# Designing a nanobody against a molybdenum-binding protein

The target is the molybdenum-binding protein of Desulfomonile tiedjei, possibly a single domain of it: MVLRVRSKIWIENDKGQLVIGTGRLRILQTILETGSINKAAQKLKQPFRAVWGKIKATEERCGFKIVERTSEGSKLTREGLELLWTYTRLRNRCEKFTDTQFSDLFGTSATTQDPKDTAEH

The starting binder is a nanobody, numbered sequentially along its chain: QVQLQESGGGSVQPGGSLTLSCAASGYTKRILAMGWFRQAPGKENEGVAAIVAPDGYTTYADSVKGRFTISRDNAKDTVYLRMNSLKPEDTAIYYCASLWFSPGNNLPTEYWGQGTQVTVSS

Here is the predicted structure of the unmutated complex.
């Protein structure tokens, strides 16, 4: 009955390898929130090795460190925080544009089928 | 949701100082980070400085290191950008931004202020 649009956006390097999408965004966000890769893995209900492996893969694919150790756990590097924030900006802008286009393309069709609007003419 | 309001912009001569402030209101307990971005005429928006809410650690663009300091007053949900040794190339609209985590959505979103003008000229 009611339609909604959804979209997925991910960034690849010049070799077509995944650098960041929503899954890795959640990992970085949760590290920022918890200060620990281990706590992030627990909160995401993923094995620590899987989370750590995704972090290392992103670092290899983008060519810079995104997480560093602290005396109390882990934190995002400057580059990691910028990647998280910039990807969030990209995703939000694209989602807003997609929602606008969906409303224009599908909302106008629904409006023109209203019998009251037709009866005015 | 969060609202951000910048203040403290203005005009100064080269070598001068300004302090910008950004007051956050609304559901501010979910703010993960706050920061400053700037947009100079004819240039792209660039990150200037950020502070992470849990740890209080800070990051800076290379072009402002040693001259700018970001700080946070947790009691007032306010961040500050103290700008010293200002140069003409620091002239821009400065925007406060926050990285925020929705309770019902496990993905971050962002909020932006309206911007405040900083002009550095003789």
């Amino acid at each position: 009955m009611v339609l909604r649009v959804r979209s997925k956006i991910w960034i690849e390097n010049d070799k077509g390898q995944l650098v960041i999408g929503t899954g890795r965004l959640r990992i970085l966000q949760t590290i920022l929130e918890t200060g620990s890769i281990n706590k992030a893995a627990q909160k995401l209900k993923q094995p620590f090795r899987a989370v750590w492996g995704k972090i290392k893969a992103t670092e290899e694919r983008c060519g810079f460190k995104i997480v560093e150790r602290t005396s109390e756990g882990s934190k995002l590097t400057r580059e990691g925080l910028e990647l998280l924030w910039t990807y969030t900006r990209l995703r939000n802008r694209c989602e807003k544009f997609t929602d606008t286009q969906f409303s224009d393309l599908f909302g106008t069709s629904a409006t023109t089928q209203d019998p009251k609007d037709t009866a005015e003419h | 949701q969060v609202q951000l309001q910048e203040s403290g912009g203005g005009s100064v001569q080269p070598g001068g100082s300004l302090t910008l402030s950004c007051a956050a209101s609304g559901y501010t307990k979910r703010i993960l980070a706050m920061g400053w971005f700037r947009q100079a005429p004819g240039k792209e928006n660039e990150g200037v400085a950020a502070i992470v809410a849990p740890d209080g650690y800070t990051t800076y663009a290379d072009s402002v290191k040693g001259r700018f300091t970001i700080s946070r007053d947790n009691a007032k949900d306010t961040v500050y950008l103290r700008m010293n040794s200002l140069k003409p190339e620091d002239t821009a609209i400065y925007y406060c931004a926050s990285l925020w985590f929705s309770p019902g959505n496990n993905l971050p979103t962002e909020y932006w202020g309206q911007g405040t003008q900083v002009t550095v000229s003789s």

All structures and binding effects described here are computed, and none has been tested by experiment.

## The binding loops and the surface around target Trp85

The first mutant, Gly104Arg, leaves predicted affinity essentially unchanged. This CDR3 glycine has no stable contact with the target, and arginine only grazes target Asp114, apparently too little to matter. The starting design remains the current lead.

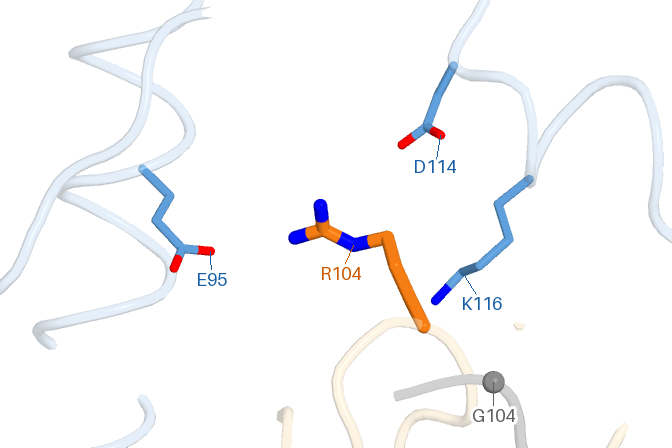
Gly104Arg near target Glu95, Asp114 and Lys116, with the old binder laid onto the new pose (old residue gray, new orange, target blue). In every panel, a dashed line is a polar contact in that particular model; the text follows the consensus of the predictions, so the two can differ.

With Tyr57Val/Leu99Tyr, predicted affinity decreases sharply. In the current lead, Tyr57 of CDR2 rests against target Lys75 and hydrogen-bonds to the Leu76 backbone, while Leu99 of CDR3 lies against target Leu84 and Trp85. The mutant cannot be placed reliably on the target, so its contacts offer no explanation.

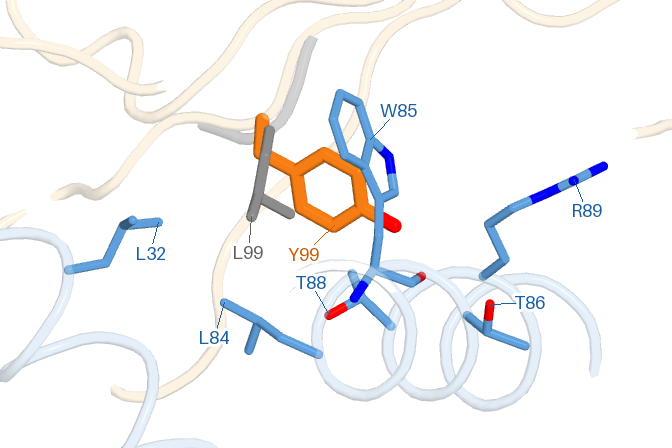
Leu99Tyr, laid onto the earlier design's pose, among target Leu84, Trp85 and Thr88.

Tyr57Thr/Leu99Val is also computed to be strongly unfavorable, again without a dependable binding orientation. Both new side chains are short and β-branched and may fail to reach the surfaces their predecessors cover, but their effects cannot be separated.

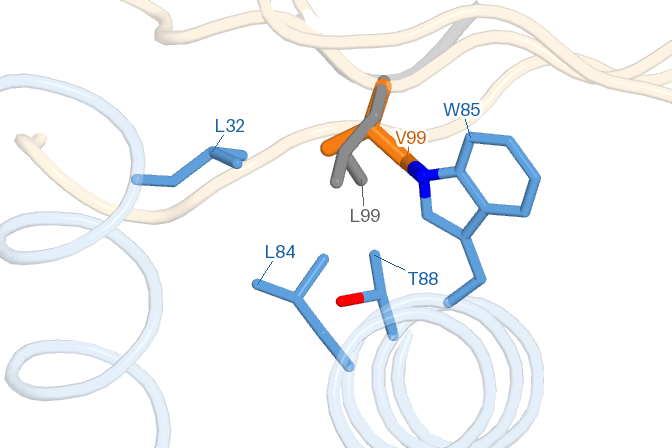
Leu99Val beside target Leu32, Leu84, Trp85 and Thr88.

The modelled interaction gets weaker with Ala33Leu/Glu110Met. Position 33 in CDR1 still meets target Trp85. In CDR3, methionine touches target Trp85, Thr88 and Arg89, but lacks the negative charge that glutamate offers the arginine. Binder Leu99 also loses Trp85, and binder Thr109 loses its hydrogen bond to target Asn92. Crowding, the missing charge or both could be responsible.

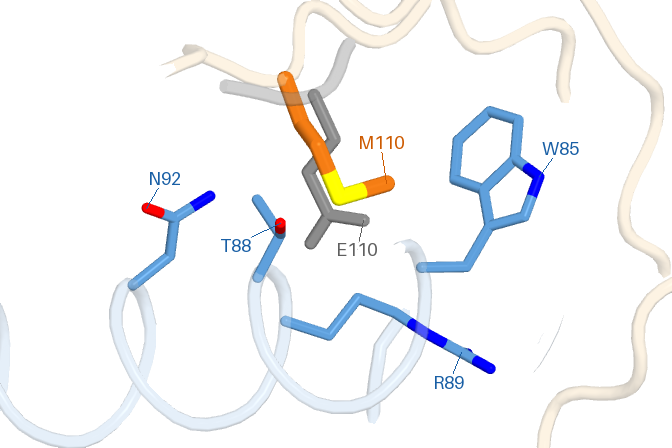
Glu110Met with target Trp85, Thr88, Arg89 and Asn92.

Gly35Phe/Leu99Ile is predicted to be harmful. Where Gly35 of CDR1 scarcely reaches target Trp85, phenylalanine presses against it and Leu81. Isoleucine keeps the partners of Leu99, and framework Trp112 gains contact with Trp85, but the bond from binder Thr109 to target Asn92 disappears. The added bulk may shift the binder on this surface. The starting design is still the current lead.

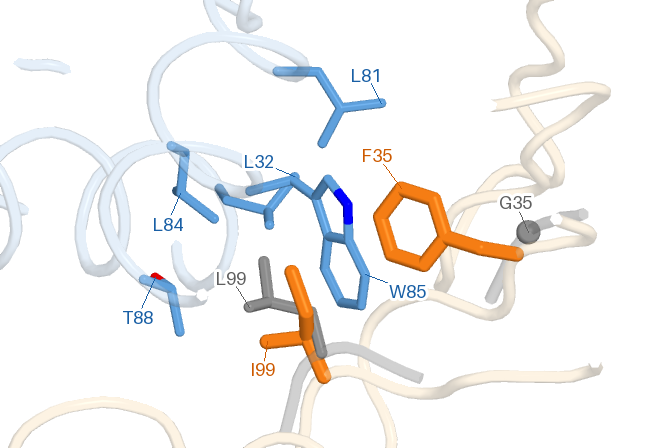
Gly35Phe and Leu99Ile around target Leu81, Leu84 and Trp85.

## CDR3 along the target helices

Predicted affinity increases with Phe101Tyr. The phenylalanine lies against target Gln29, whereas tyrosine meets Glu33 on the same helix. Binder Leu32 gains contact with Gln29, and the backbone of framework Gly47 forms a hydrogen bond to target Glu82. A ring bearing a hydroxyl probably suits this polar patch better than a purely hydrocarbon one. This mutant becomes the current lead.

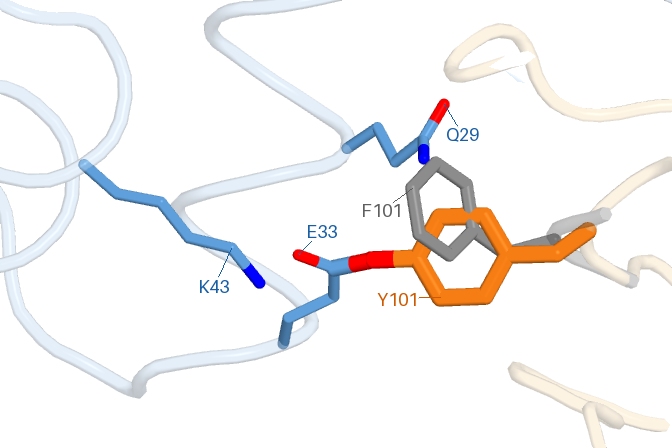
Phe101Tyr near target Gln29, Glu33 and Lys43.

Asn105Thr/Glu110Asp is computed to be favorable. Asn105 has no lasting partner, and threonine only brushes target Arg26. Glu110 in the current lead touches target Trp85, Thr88 and Arg89; the shorter aspartate gives up Trp85, keeps the others and hydrogen-bonds to Asn92. A well-placed carboxylate is a plausible explanation, although neither mutation is tested alone. Both are carried forward.

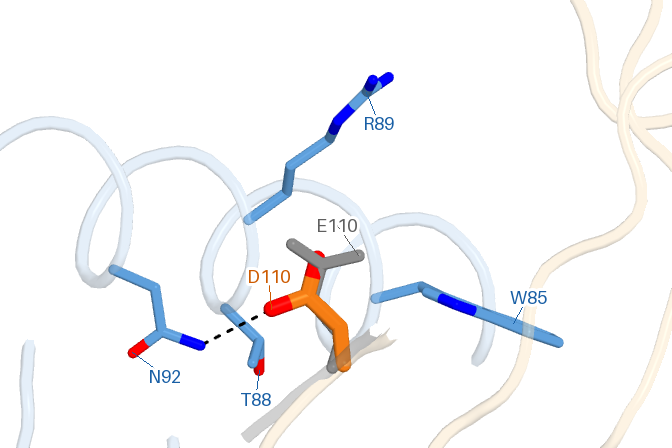
Glu110Asp with target Trp85, Thr88, Arg89 and Asn92.

Thr105Leu makes no appreciable difference to predicted affinity. Leucine trades the faint contact with target Arg26 for Asp114, Pro115 and Lys116 near the target's C-terminus, while binder Leu107 loses target Thr22. The gain and loss may cancel, or this largely polar tail may offer leucine little. Thr105 stays.

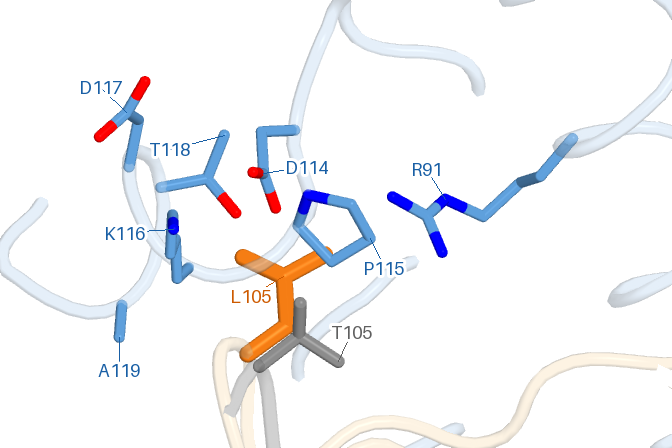
Thr105Leu beside target Arg91, Asp114, Pro115 and Lys116.

For Gly35Leu/Leu107Ile, predicted affinity decreases. Leu35 reaches target Leu81 and Trp85, and position 107 moves from target Thr22 and Arg26 to Leu25 and Arg91. CDR2 gains contacts, including a salt bridge from Asp55 to target Lys75, and its Tyr57 switches hydrogen-bond partner from target Leu76 to Glu68. However, binder Ala33 loses target Trp85 and binder Asp110 loses Thr88. Such scattered changes suggest a less suitable seating of the binder, and neither mutation is kept.

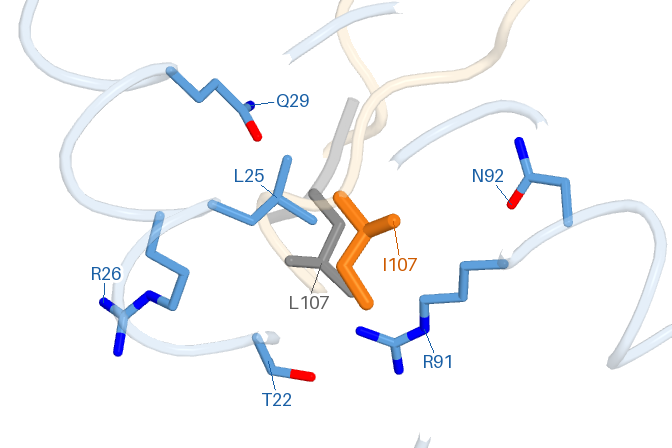
Leu107Ile among target Thr22, Leu25, Arg26 and Arg91.

## CDR2 and the polar rim

Pro54Arg/Thr109Asp is predicted to be helpful. Pro54 in CDR2 only skims target Leu32 and Glu33, whereas the long arginine settles against Thr34 at the end of that helix. Position 109 touches target Thr88 and Asn92 lightly both before and after. Each new charge may complement its surroundings, with target Glu33 near the arginine and Arg89 and Arg91 on the helix facing the aspartate, but the contacts do not establish this. The double mutant becomes the current lead.

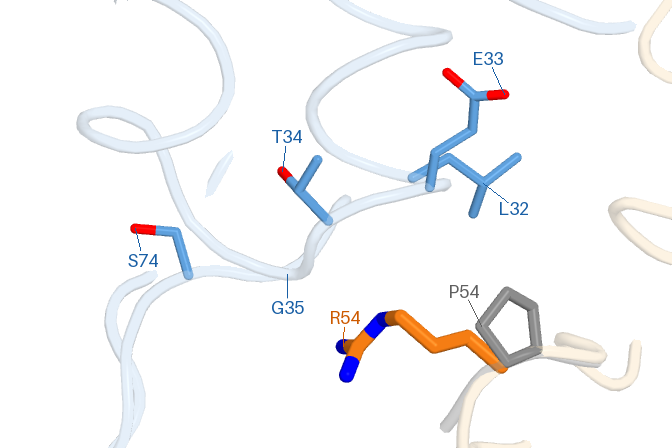
Pro54Arg near target Leu32, Glu33 and Thr34.

The modelled interaction gets much weaker with Gly35Leu/Tyr57Thr. Tyr57 in the current lead hydrogen-bonds to target Glu68 and rests on Lys75; threonine keeps only Lys75. Leu35 and binder Asp110 gain contact with target Trp85, while binder Ala33 loses it, as in the previous Leu35 mutant. Binder Arg30 also loses a salt bridge to target Glu33 that is present in the current lead. Crowding at Trp85 may contribute, though the mutations cannot be judged separately.

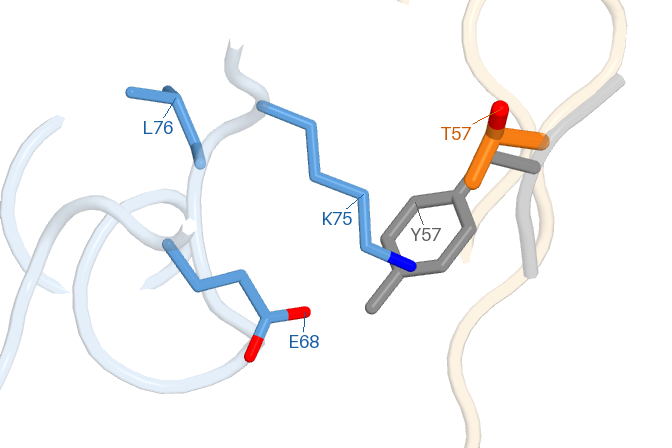
Tyr57Thr beside target Glu68, Lys75 and Leu76.

Trp100Glu/Asn106Gly is predicted to be harmless, though no improvement. Trp100 has only a glancing contact with target Gln29, and glutamate has no stable partner. Position 106 hydrogen-bonds to target Arg26 and Gln29 through its backbone, which glycine does too, so neither original side chain seems essential. Elsewhere, binder Tyr57 gains a hydrogen bond to target Lys75 and binder Tyr101 loses Glu33. The current lead stands.

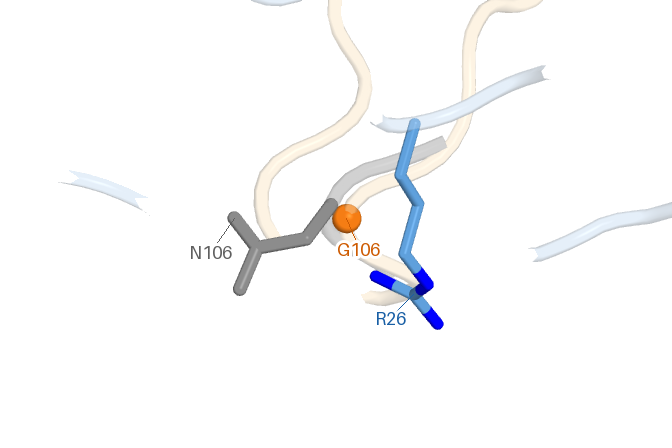
Asn106Gly next to target Arg26.

With Tyr101His, predicted affinity holds steady. Tyrosine lies across target Gln29 and Glu33, while histidine hydrogen-bonds to Glu33. Together with the earlier gain over phenylalanine, this suggests that either polar ring can serve here. Tyr101 is retained.

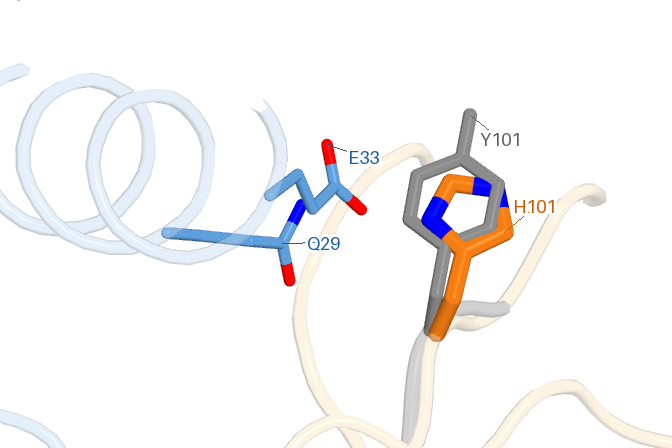
Tyr101His with target Gln29 and Glu33.

## The target's strands and helical face

Tyr57Arg/Pro108Ala is computed to be unfavorable. Arginine keeps target Lys75 but exchanges the Glu68 hydrogen bond for one to the Leu76 backbone. Pro108 in CDR3 nestles among target Leu25, Gln29 and Thr88; alanine retains only Gln29 of these, with backbone hydrogen bonds to it and Arg91. Binder Asp109 gains a hydrogen bond to target Asn92, but in CDR1, Arg30 loses target Glu33 and Leu32 loses Gln29. The new bonds apparently fail to make up for the lost contacts.

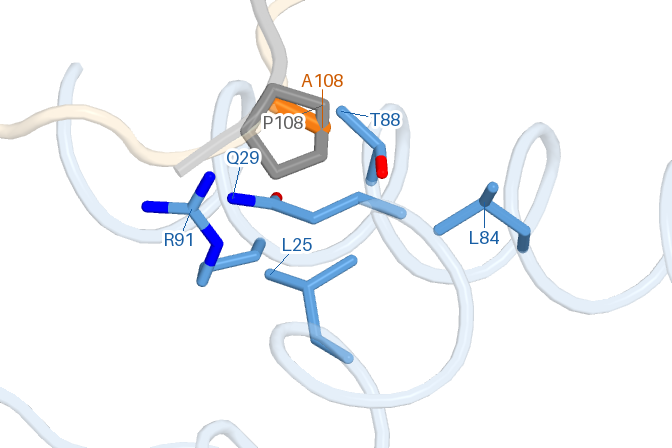
Pro108Ala among target Leu25, Gln29, Thr88 and Arg91.

Tyr57His alone is computed to be neutral and is not adopted. Histidine stays against target Lys75 without the hydrogen bond to Glu68. That bond therefore seems dispensable, and a flat ring against the lysine's hydrocarbon stem may be enough.

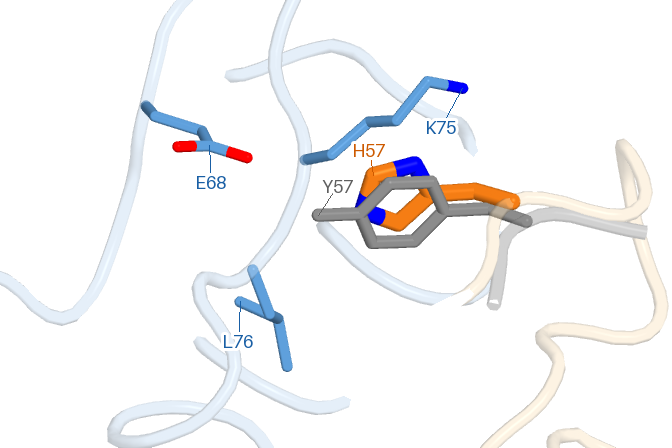
Tyr57His beside target Glu68, Lys75 and Leu76.

Predicted affinity decreases steeply with Asp110Lys. Aspartate lies against target Thr88 and Arg89 and hydrogen-bonds to Asn92, whereas lysine holds no stable contact. The disturbance extends to CDR1, where Arg30 loses target Glu33 and Leu32 loses Gln29. Repulsion from target Arg89 is a likely cause, and this single mutation is the clearest evidence that the site prefers an acid to a base.

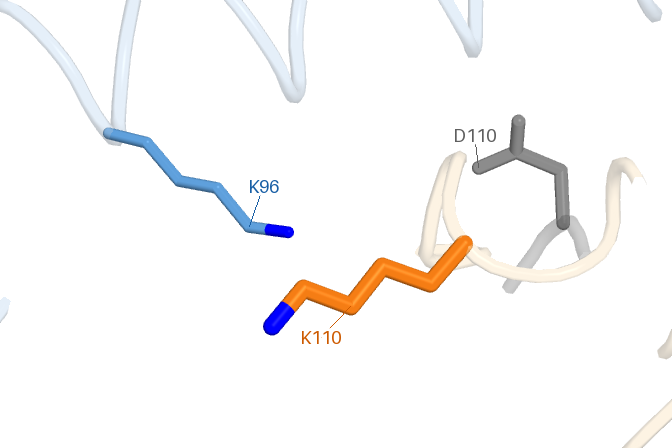
Asp110Lys with target Lys96, the old binder laid onto the new pose.

Leu32Phe/Tyr57Arg is predicted to be very harmful. In CDR1, phenylalanine keeps target Gln29 but exchanges Glu33 for the target's own Leu32. Arg57 stays on target Lys75, placing like charges together, and lacks the Glu68 bond. Binder Arg54 gains contact with target Glu33, but Arg30 loses its salt bridge there, and framework Phe37 loses target Glu82. Extra bulk at position 32 and positive charge at 57 are both possible causes.

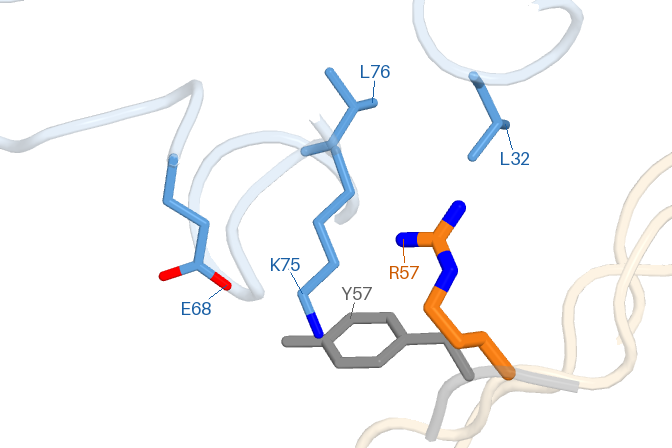
Tyr57Arg near target Glu68, Lys75 and Leu76.

## What the target asks of a binder

The best design carries Pro54Arg/Phe101Tyr/Asn105Thr/Thr109Asp/Glu110Asp. Its predicted affinity is far higher than that of the starting nanobody, and its interface is modelled with confidence.

Final sequence: QVQLQESGGGSVQPGGSLTLSCAASGYTKRILAMGWFRQAPGKENEGVAAIVARDGYTTYADSVKGRFTISRDNAKDTVYLRMNSLKPEDTAIYYCASLWYSPGTNLPDDYWGQGTQVTVSS

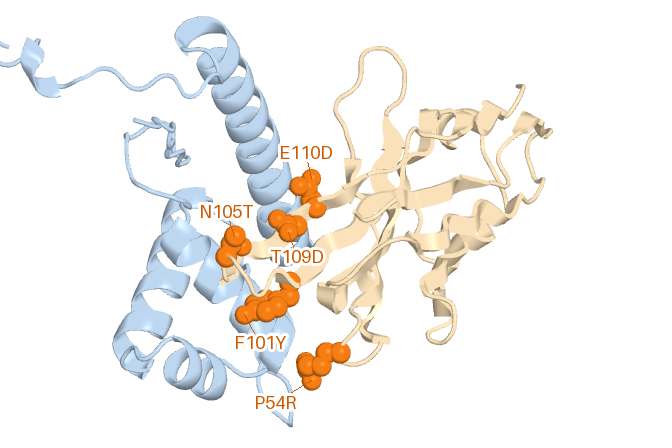
The final complex, with the target pale blue, the binder pale orange and the side chains that differ from the start as orange spheres.

The predictions favor keeping the hydrophobic cradle around target Trp85, where binder Ala33, Ala50 and Ala97 sit alongside Phe37, Leu99 and Trp112. Every mutant that enlarges position 33 or 35 or replaces Leu99 has lower predicted affinity, although each carries a second mutation.

Around this center, the models favor polar complementarity. Binder position 110 suits an acid, with aspartate facing target Arg89 and Asn92, and lysine should be avoided. Position 101 suits a polar ring near target Glu33, and position 57 accepts tyrosine or histidine against target Lys75. Arg54 and Asp109 are favored as a pair. Binder Leu32, Leu107, Pro108 and the salt bridge from Arg30 to target Glu33 also appear worth preserving, on less direct evidence.

Binder positions 100, 104, 105 and 106 tolerate the substitutions tried. Overall, the predictions favor matching charge and polarity at the rim while avoiding extra bulk around target Trp85.